# Designing a minibinder against a DUF5678 domain-containing protein

The site on this DUF5678 domain-containing protein, from candidate-phylum bacteria, posed a mixed chemical problem. It combined a strand edge with helices and loops bearing both hydrophobic and charged side chains. A binder covering such a surface has to fit its nonpolar parts while compensating polar groups for the water they lose.

Target sequence: MNQREDTDIYQNVNIHHIASEGRKIYDRIKEKYIAEKGKFLAIDIESSDVFLGDSNSEAVEVAKNKYPDHVFYVVRIGYSAAERLASMAL

Starting minibinder, 91 residues: MKILSESKRKFVAQMLEYSIEQIAKSDLEDIKIEELPFVAGGNPEMADIIEGARIILIRKIKEKKINVKKLSEEEKEKLIQEVIKEWEEEN

All structures and binding outcomes here were computed, and none came from experiment. Each variant was made from, and compared with, the best design up to that point, called the reference. Mutations always refer to the binder.

## 1. Glu35Asp

Predicted affinity after Glu35Asp stood level with that of the reference. In a binder loop, Glu35 had formed a salt bridge with target Arg84, lain against Tyr79 and made a backbone hydrogen bond to Ala81. The shorter aspartate only rested on target Ala81. New contacts elsewhere, with target Val60 and Asn56, may have compensated. The starting design remained the reference.

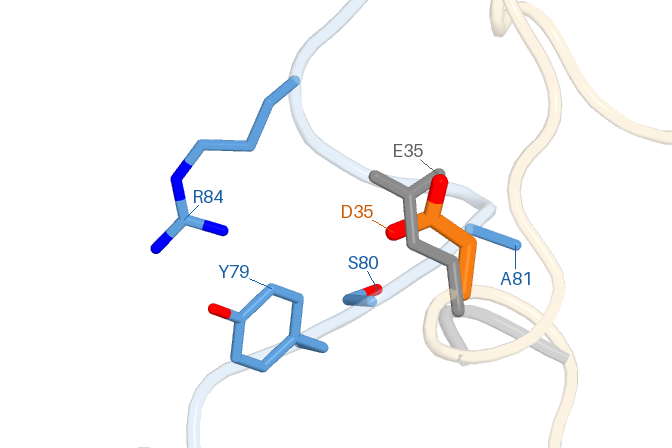
Glu35Asp beside target Tyr79, Ser80, Ala81 and Arg84, with the old side chain gray, the new one orange and target residues blue. Each close-up shows one of several predicted models, with close polar atoms joined by dashes; the description keeps to bonds found in a majority of the models.

## 2. Tyr18Trp/Glu21Ala/Pro37Thr/Phe38Gln

Introducing Tyr18Trp/Glu21Ala/Pro37Thr/Phe38Gln brought a decline in predicted binding. On the binder's first helix, positions 18 and 21 both lost contact with target His16. Thr37 added a hydrogen bond to target Tyr73, while Gln38, on the binder strand, kept its backbone bond to target Val74 but no longer leaned on Asn56. The lost contacts could explain the decline, though no single mutation could be blamed. The set was dropped.

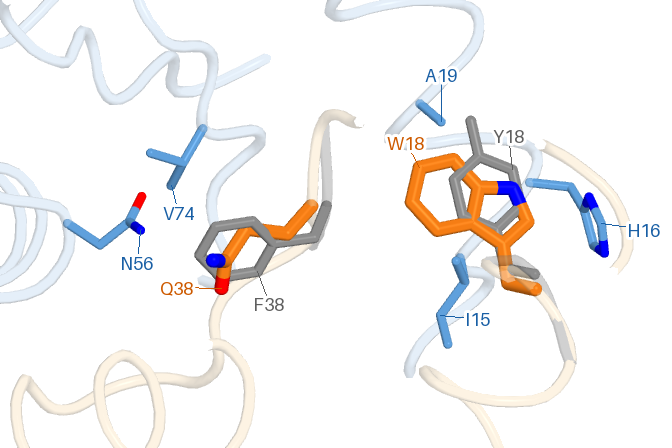
Phe38Gln and Tyr18Trp with target Ile15, His16, Ala19, Asn56 and Val74.

## 3. Ile31Val

With Ile31Val, the reference's computed affinity was retained. This loop residue grazed target Ala81 as isoleucine and target Arg84 as valine, so removing one carbon probably sacrificed little buried surface. The mutation was not kept.

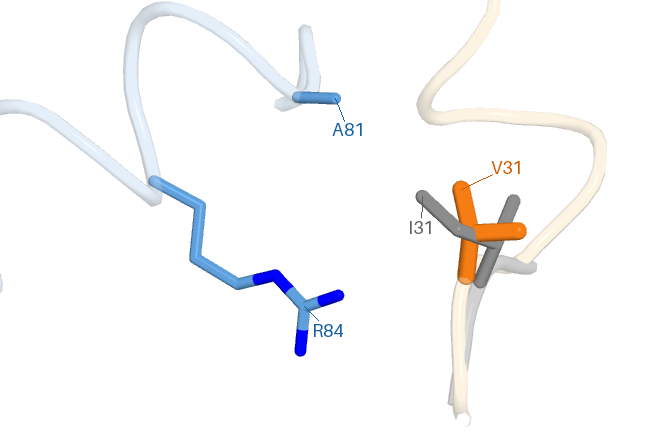
Ile31Val near target Ala81 and Arg84.

## 4. Tyr18Phe

The Tyr18Phe variant's predicted affinity was higher than that of the reference. Both rings sat against target Ile15, His16 and Ala19, so the local contacts did not explain the gain. Plausibly this largely nonpolar patch suited a ring without a hydroxyl, which is costly to desolvate when it finds no partner.

Elsewhere, the binder gained contacts with target Ala81, Val60 and Asn56, while binder Glu34 lost its salt bridge to target Arg76. This variant became the reference.

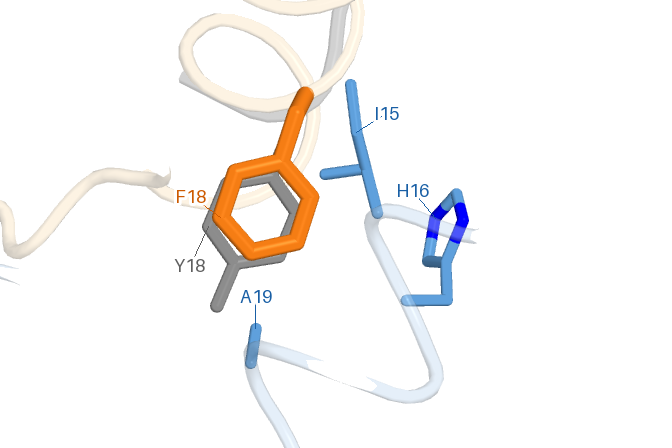
Tyr18Phe with target Ile15, His16 and Ala19.

## 5. Lys8Gly/Lys10Glu/Phe11Tyr/Phe38Ile

The binder with Lys8Gly/Lys10Glu/Phe11Tyr/Phe38Ile was predicted to be a far stronger hit than the reference. Ile38 preserved the packing on target Asn56 and Val74 and the backbone bond to Val74. Beta-branched side chains favor extended backbones, so it may have steadied the binder strand. In the first helix, Tyr11 stayed on target Tyr10 and Ile15 but left Val13, Gly8 only brushed the target, and position 10 had no lasting contact before or after.

New hydrogen bonds joined binder Ser5, Ser7 and the Gly41 backbone to target Glu5, Thr7 and Tyr10, respectively. Removing two lysines might have let the target's N-terminal region settle differently, but the individual contributions could not be separated. All four mutations were carried forward.

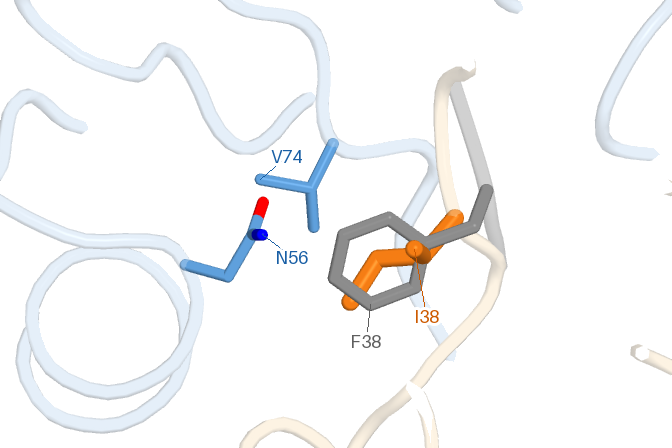
Phe38Ile with target Asn56 and Val74.

## 6. Ser7Lys/Tyr11Phe/Leu28Ile/Ile38Phe

Modelled in complex with the target, Ser7Lys/Tyr11Phe/Leu28Ile/Ile38Phe appeared to be a far weaker binder. Lys7 exchanged a hydrogen bond to target Thr7 for a salt bridge with Asp8, and binder Asn43 lost its hydrogen bonds to target Arg4 and Asp6. Binder positions 28 and 38 kept their partners, and Phe11 regained target Val13.

Two mutations reversed parts of the previous gain, suggesting that binder Tyr11, Ile38 or both mattered, though neither was isolated. The reference was unchanged.

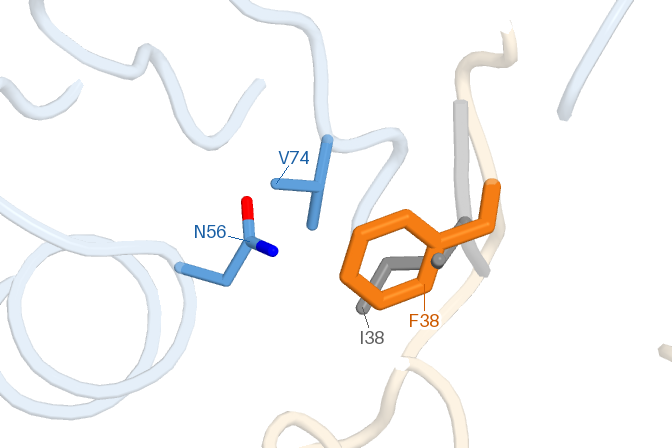
Ile38Phe with target Asn56 and Val74.

## 7. Gly8Arg/Leu28Val/Ala40Val

Predicted affinity after Gly8Arg/Leu28Val/Ala40Val stood above that of the reference. Where glycine had hardly met the target, Arg8 reached from the first helix to form a salt bridge with target Asp6, which also gained a hydrogen bond from binder Asn43. Val40 kept the backbone bond to target Phe72 and may have suited the strand better than alanine. The smaller Val28 gave up loop packing on target Ala81, Arg84 and Leu85, merely skimming Ala81.

Gains at the salt bridge or the strand may therefore have outweighed the looser loop. All three mutations entered the reference.

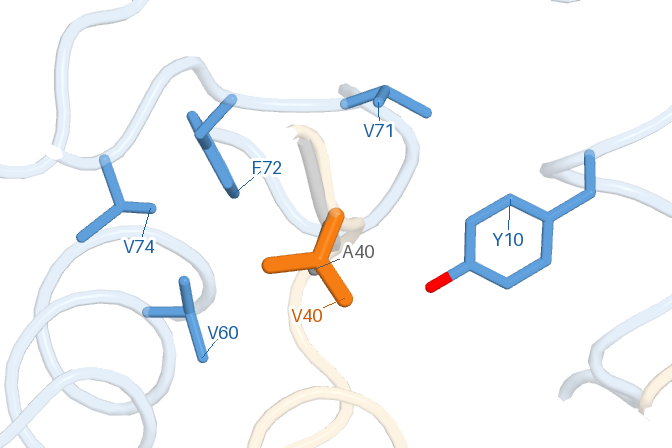
Ala40Val with target Tyr10, Val60, Val71, Phe72 and Val74.

## 8. Tyr11Trp/Pro37Ile/Val39Tyr/Gly41Tyr

Introducing Tyr11Trp/Pro37Ile/Val39Tyr/Gly41Tyr produced a steep decline in computed binding, and the binder shifted on the target. Val39 had nestled against target Ile15 and Ile18, whereas tyrosine met Ile15, Ala19 and Tyr73. Binder Tyr41 touched target Val71 but lacked glycine's backbone bond to Tyr10. Binder Ile37 lost target Val75, while Trp11 kept the partners of the tyrosine it replaced.

The added bulk in and around the strand probably disturbed its fit, consistent with binder Ile38 losing its packing on target Val74. None of the mutations was kept.

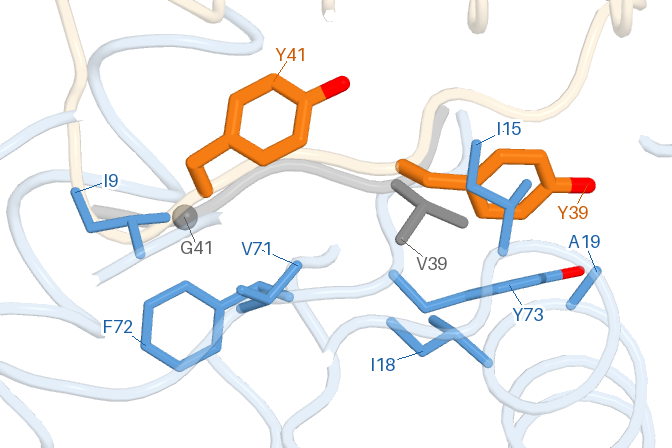
Gly41Tyr and Val39Tyr with target Ile9, Ile15, Ile18, Ala19, Val71, Phe72 and Tyr73.

## 9. Gln14Arg/Asp30Lys/Glu35Asp

With Gln14Arg/Asp30Lys/Glu35Asp, predicted affinity was retained. Gln14, in the first helix, had scarcely reached the target, but arginine hydrogen-bonded to the backbone of target Tyr10 and Val13 and lay along Ile15. In the binder loop, Lys30 stayed clear, and Asp35 kept target Tyr79 while trading Ser80 for a salt bridge with Arg76. The new polar interactions may only have repaid the cost of displacing water. The reference stood.

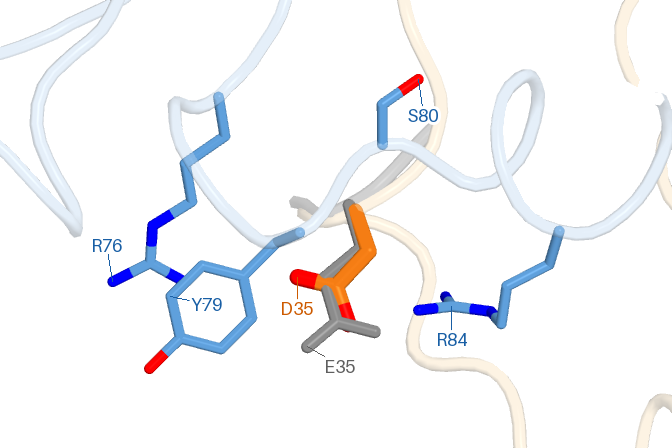
Glu35Asp with target Arg76, Tyr79, Ser80 and Arg84.

## 10. Asn67Asp

The Asn67Asp variant's modelled affinity seemed the same as that of the reference. Neither side chain at this loop position engaged the target, so the new charge was presumably too remote to matter. It was not adopted.

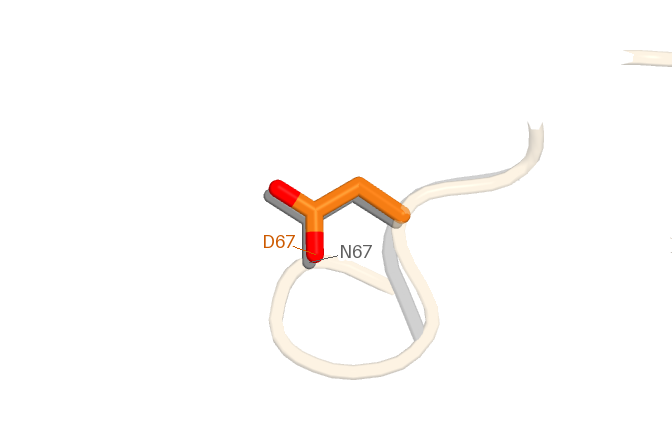
Asn67Asp, with no target residue near enough to be drawn.

## 11. Ile31Leu

The binder with Ile31Leu was predicted to be a hit comparable to the reference. Neither isomer made a lasting target contact. As with valine earlier, the shape of this loop side chain appeared unimportant, and isoleucine stayed.

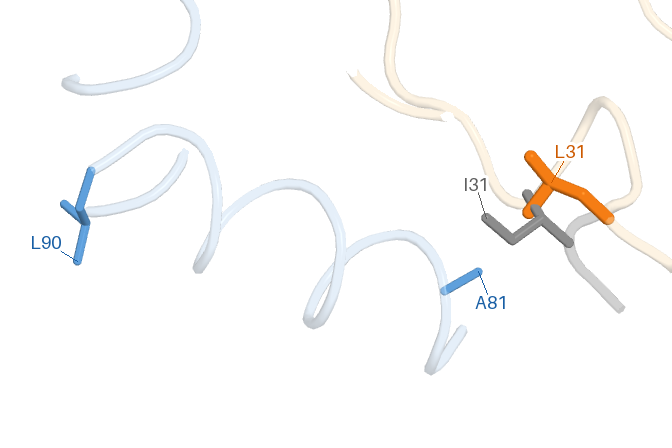
Ile31Leu with target Ala81 and Leu90.

## 12. Ser7Lys

Modelled with the target, the Ser7Lys variant seemed no different as a binder. Both residues rested on target Thr7, and the salt bridge to target Asp8 seen in variant 6 did not recur. This suggested that lysine alone had not caused that earlier loss, although the surrounding sequence had since changed. Serine was retained.

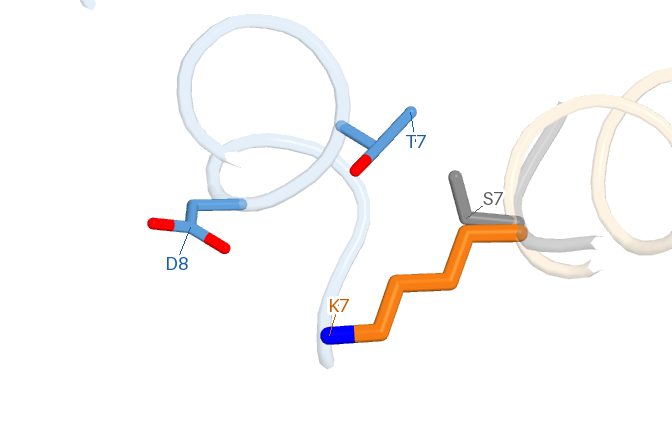
Ser7Lys with target Thr7 and Asp8.

## 13. Asp30Lys/Glu35Asp/Ile61Val

Computed affinity after Asp30Lys/Glu35Asp/Ile61Val stood level with that of the reference. Asp35 again exchanged contact with target Ser80 for a salt bridge with Arg76. Binder position 30 and second-helix position 61 remained off the interface, and binder Tyr11 slipped from target Val13. As in variant 9, the added ion pair brought no evident net benefit, and the set was not kept.

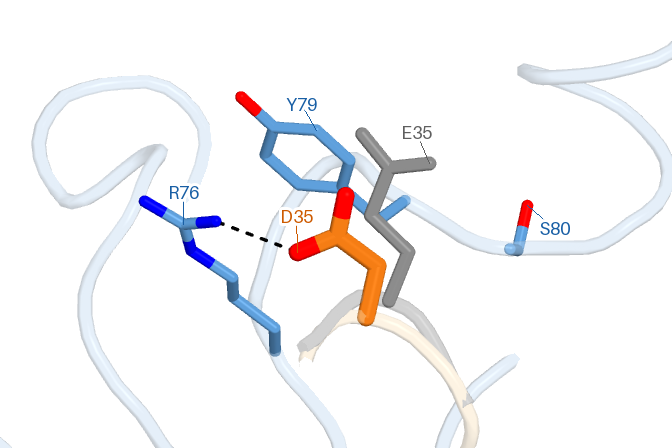
Glu35Asp with target Arg76, Tyr79 and Ser80.

## 14. Ala47Ser

Introducing Ala47Ser gave no appreciable shift in predicted binding. On the second helix, alanine had touched target Asn56 and Ser57, whereas serine touched only Ser57. Binder Asp48 also lost its hydrogen bond to that residue, and Tyr11 and Pro37 lost contact with target Val13 and Val75. These losses did not show in the outcome, and the polar surroundings may have accommodated the hydroxyl. Alanine stayed in the reference.

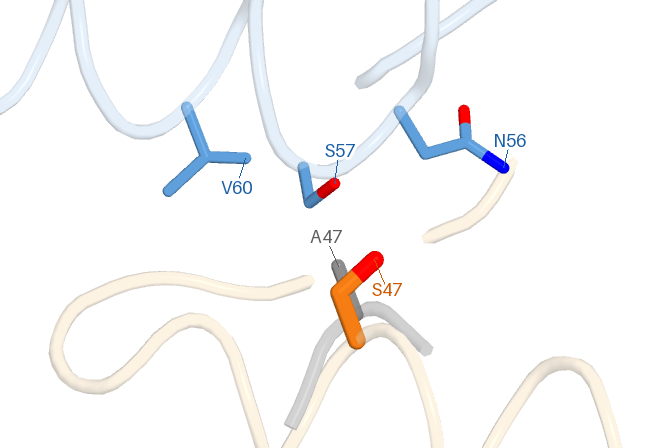
Ala47Ser with target Asn56, Ser57 and Val60.

## 15. Pro37Val

With Pro37Val, predicted affinity was diminished relative to the reference. Both residues lay against target Tyr73 and Val75, so the contacts offered no explanation. Proline restricts its own backbone and may have held the loop in shape just before the binder strand. That reading also fitted variants 2 and 8, where threonine and isoleucine appeared here among other mutations. Proline was kept.

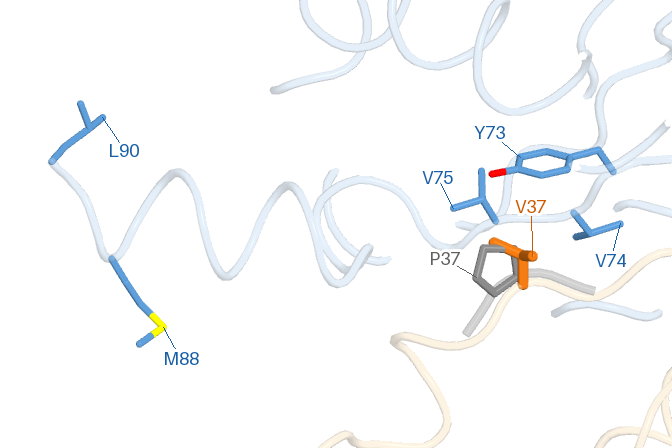
Pro37Val with target Tyr73, Val74, Val75, Met88 and Leu90.

## 16. Arg8Gly/Leu36Ile/Val40Ser

The Arg8Gly/Leu36Ile/Val40Ser variant's predicted affinity was far lower than that of the reference. Gly8 could not form the salt bridge to target Asp6, and binder loop position 36 made no lasting contact either way. Ser40 kept the backbone bond to target Phe72 but put a small polar group in a mostly hydrophobic neighborhood.

Together with variant 7, this pointed to binder Arg8, Val40 or both, which were never changed separately. The mutations were discarded.

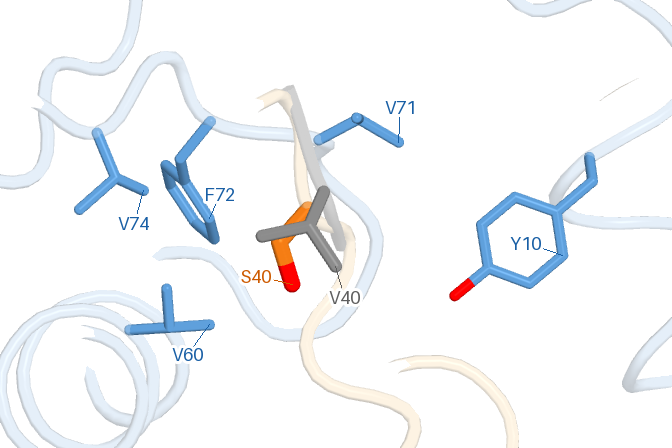
Val40Ser with target Tyr10, Val60, Val71, Phe72 and Val74.

## The resulting design

The best design was variant 7, predicted to bind far more strongly than the starting minibinder. Its net mutations were Lys8Arg/Lys10Glu/Phe11Tyr/Tyr18Phe/Leu28Val/Phe38Ile/Ala40Val.

Final sequence: MKILSESRREYVAQMLEFSIEQIAKSDVEDIKIEELPIVVGGNPEMADIIEGARIILIRKIKEKKINVKKLSEEEKEKLIQEVIKEWEEEN

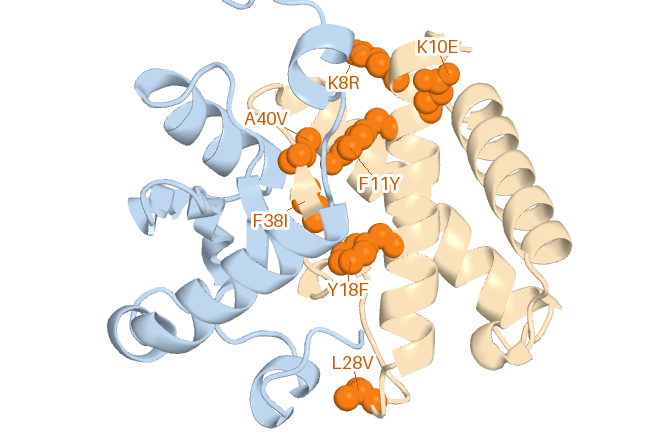
The whole final complex, with the target pale blue, the binder pale orange and side chains that differ from the start as orange spheres.

## What this target wants from a binder

The predictions favored a binder strand of compact, beta-branched hydrophobic residues. Ile38 and Val40 paired with the backbone of target Val74 and Phe72, and Val39 faced target Ile15 and Ile18. The strand was flanked by Pro37, whose replacement alone weakened predicted binding, and Gly41, whose backbone bonded to target Tyr10.

On the binder's first helix, the favored arrangement surrounded target Ile15 with Tyr11, Met15 and Phe18, while Arg8 paired with target Asp6 and Glu21 with target His16. Of the gains, only phenylalanine over tyrosine at position 18 was isolated, so the others are best treated as combinations. The second helix added contacts around target Ser57 through Pro44, Ala47 and Asp48.

The predictions argued against replacing binder Pro37. They also disfavored combinations that put large aromatics at positions 39 and 41, placed polar residues at 38 or 40, restored phenylalanine at 11 and 38, or removed Arg8. The mutations tried at binder positions 14, 30, 31, 35, 47, 61 and 67 made little predicted difference, even when they added hydrogen bonds or a salt bridge.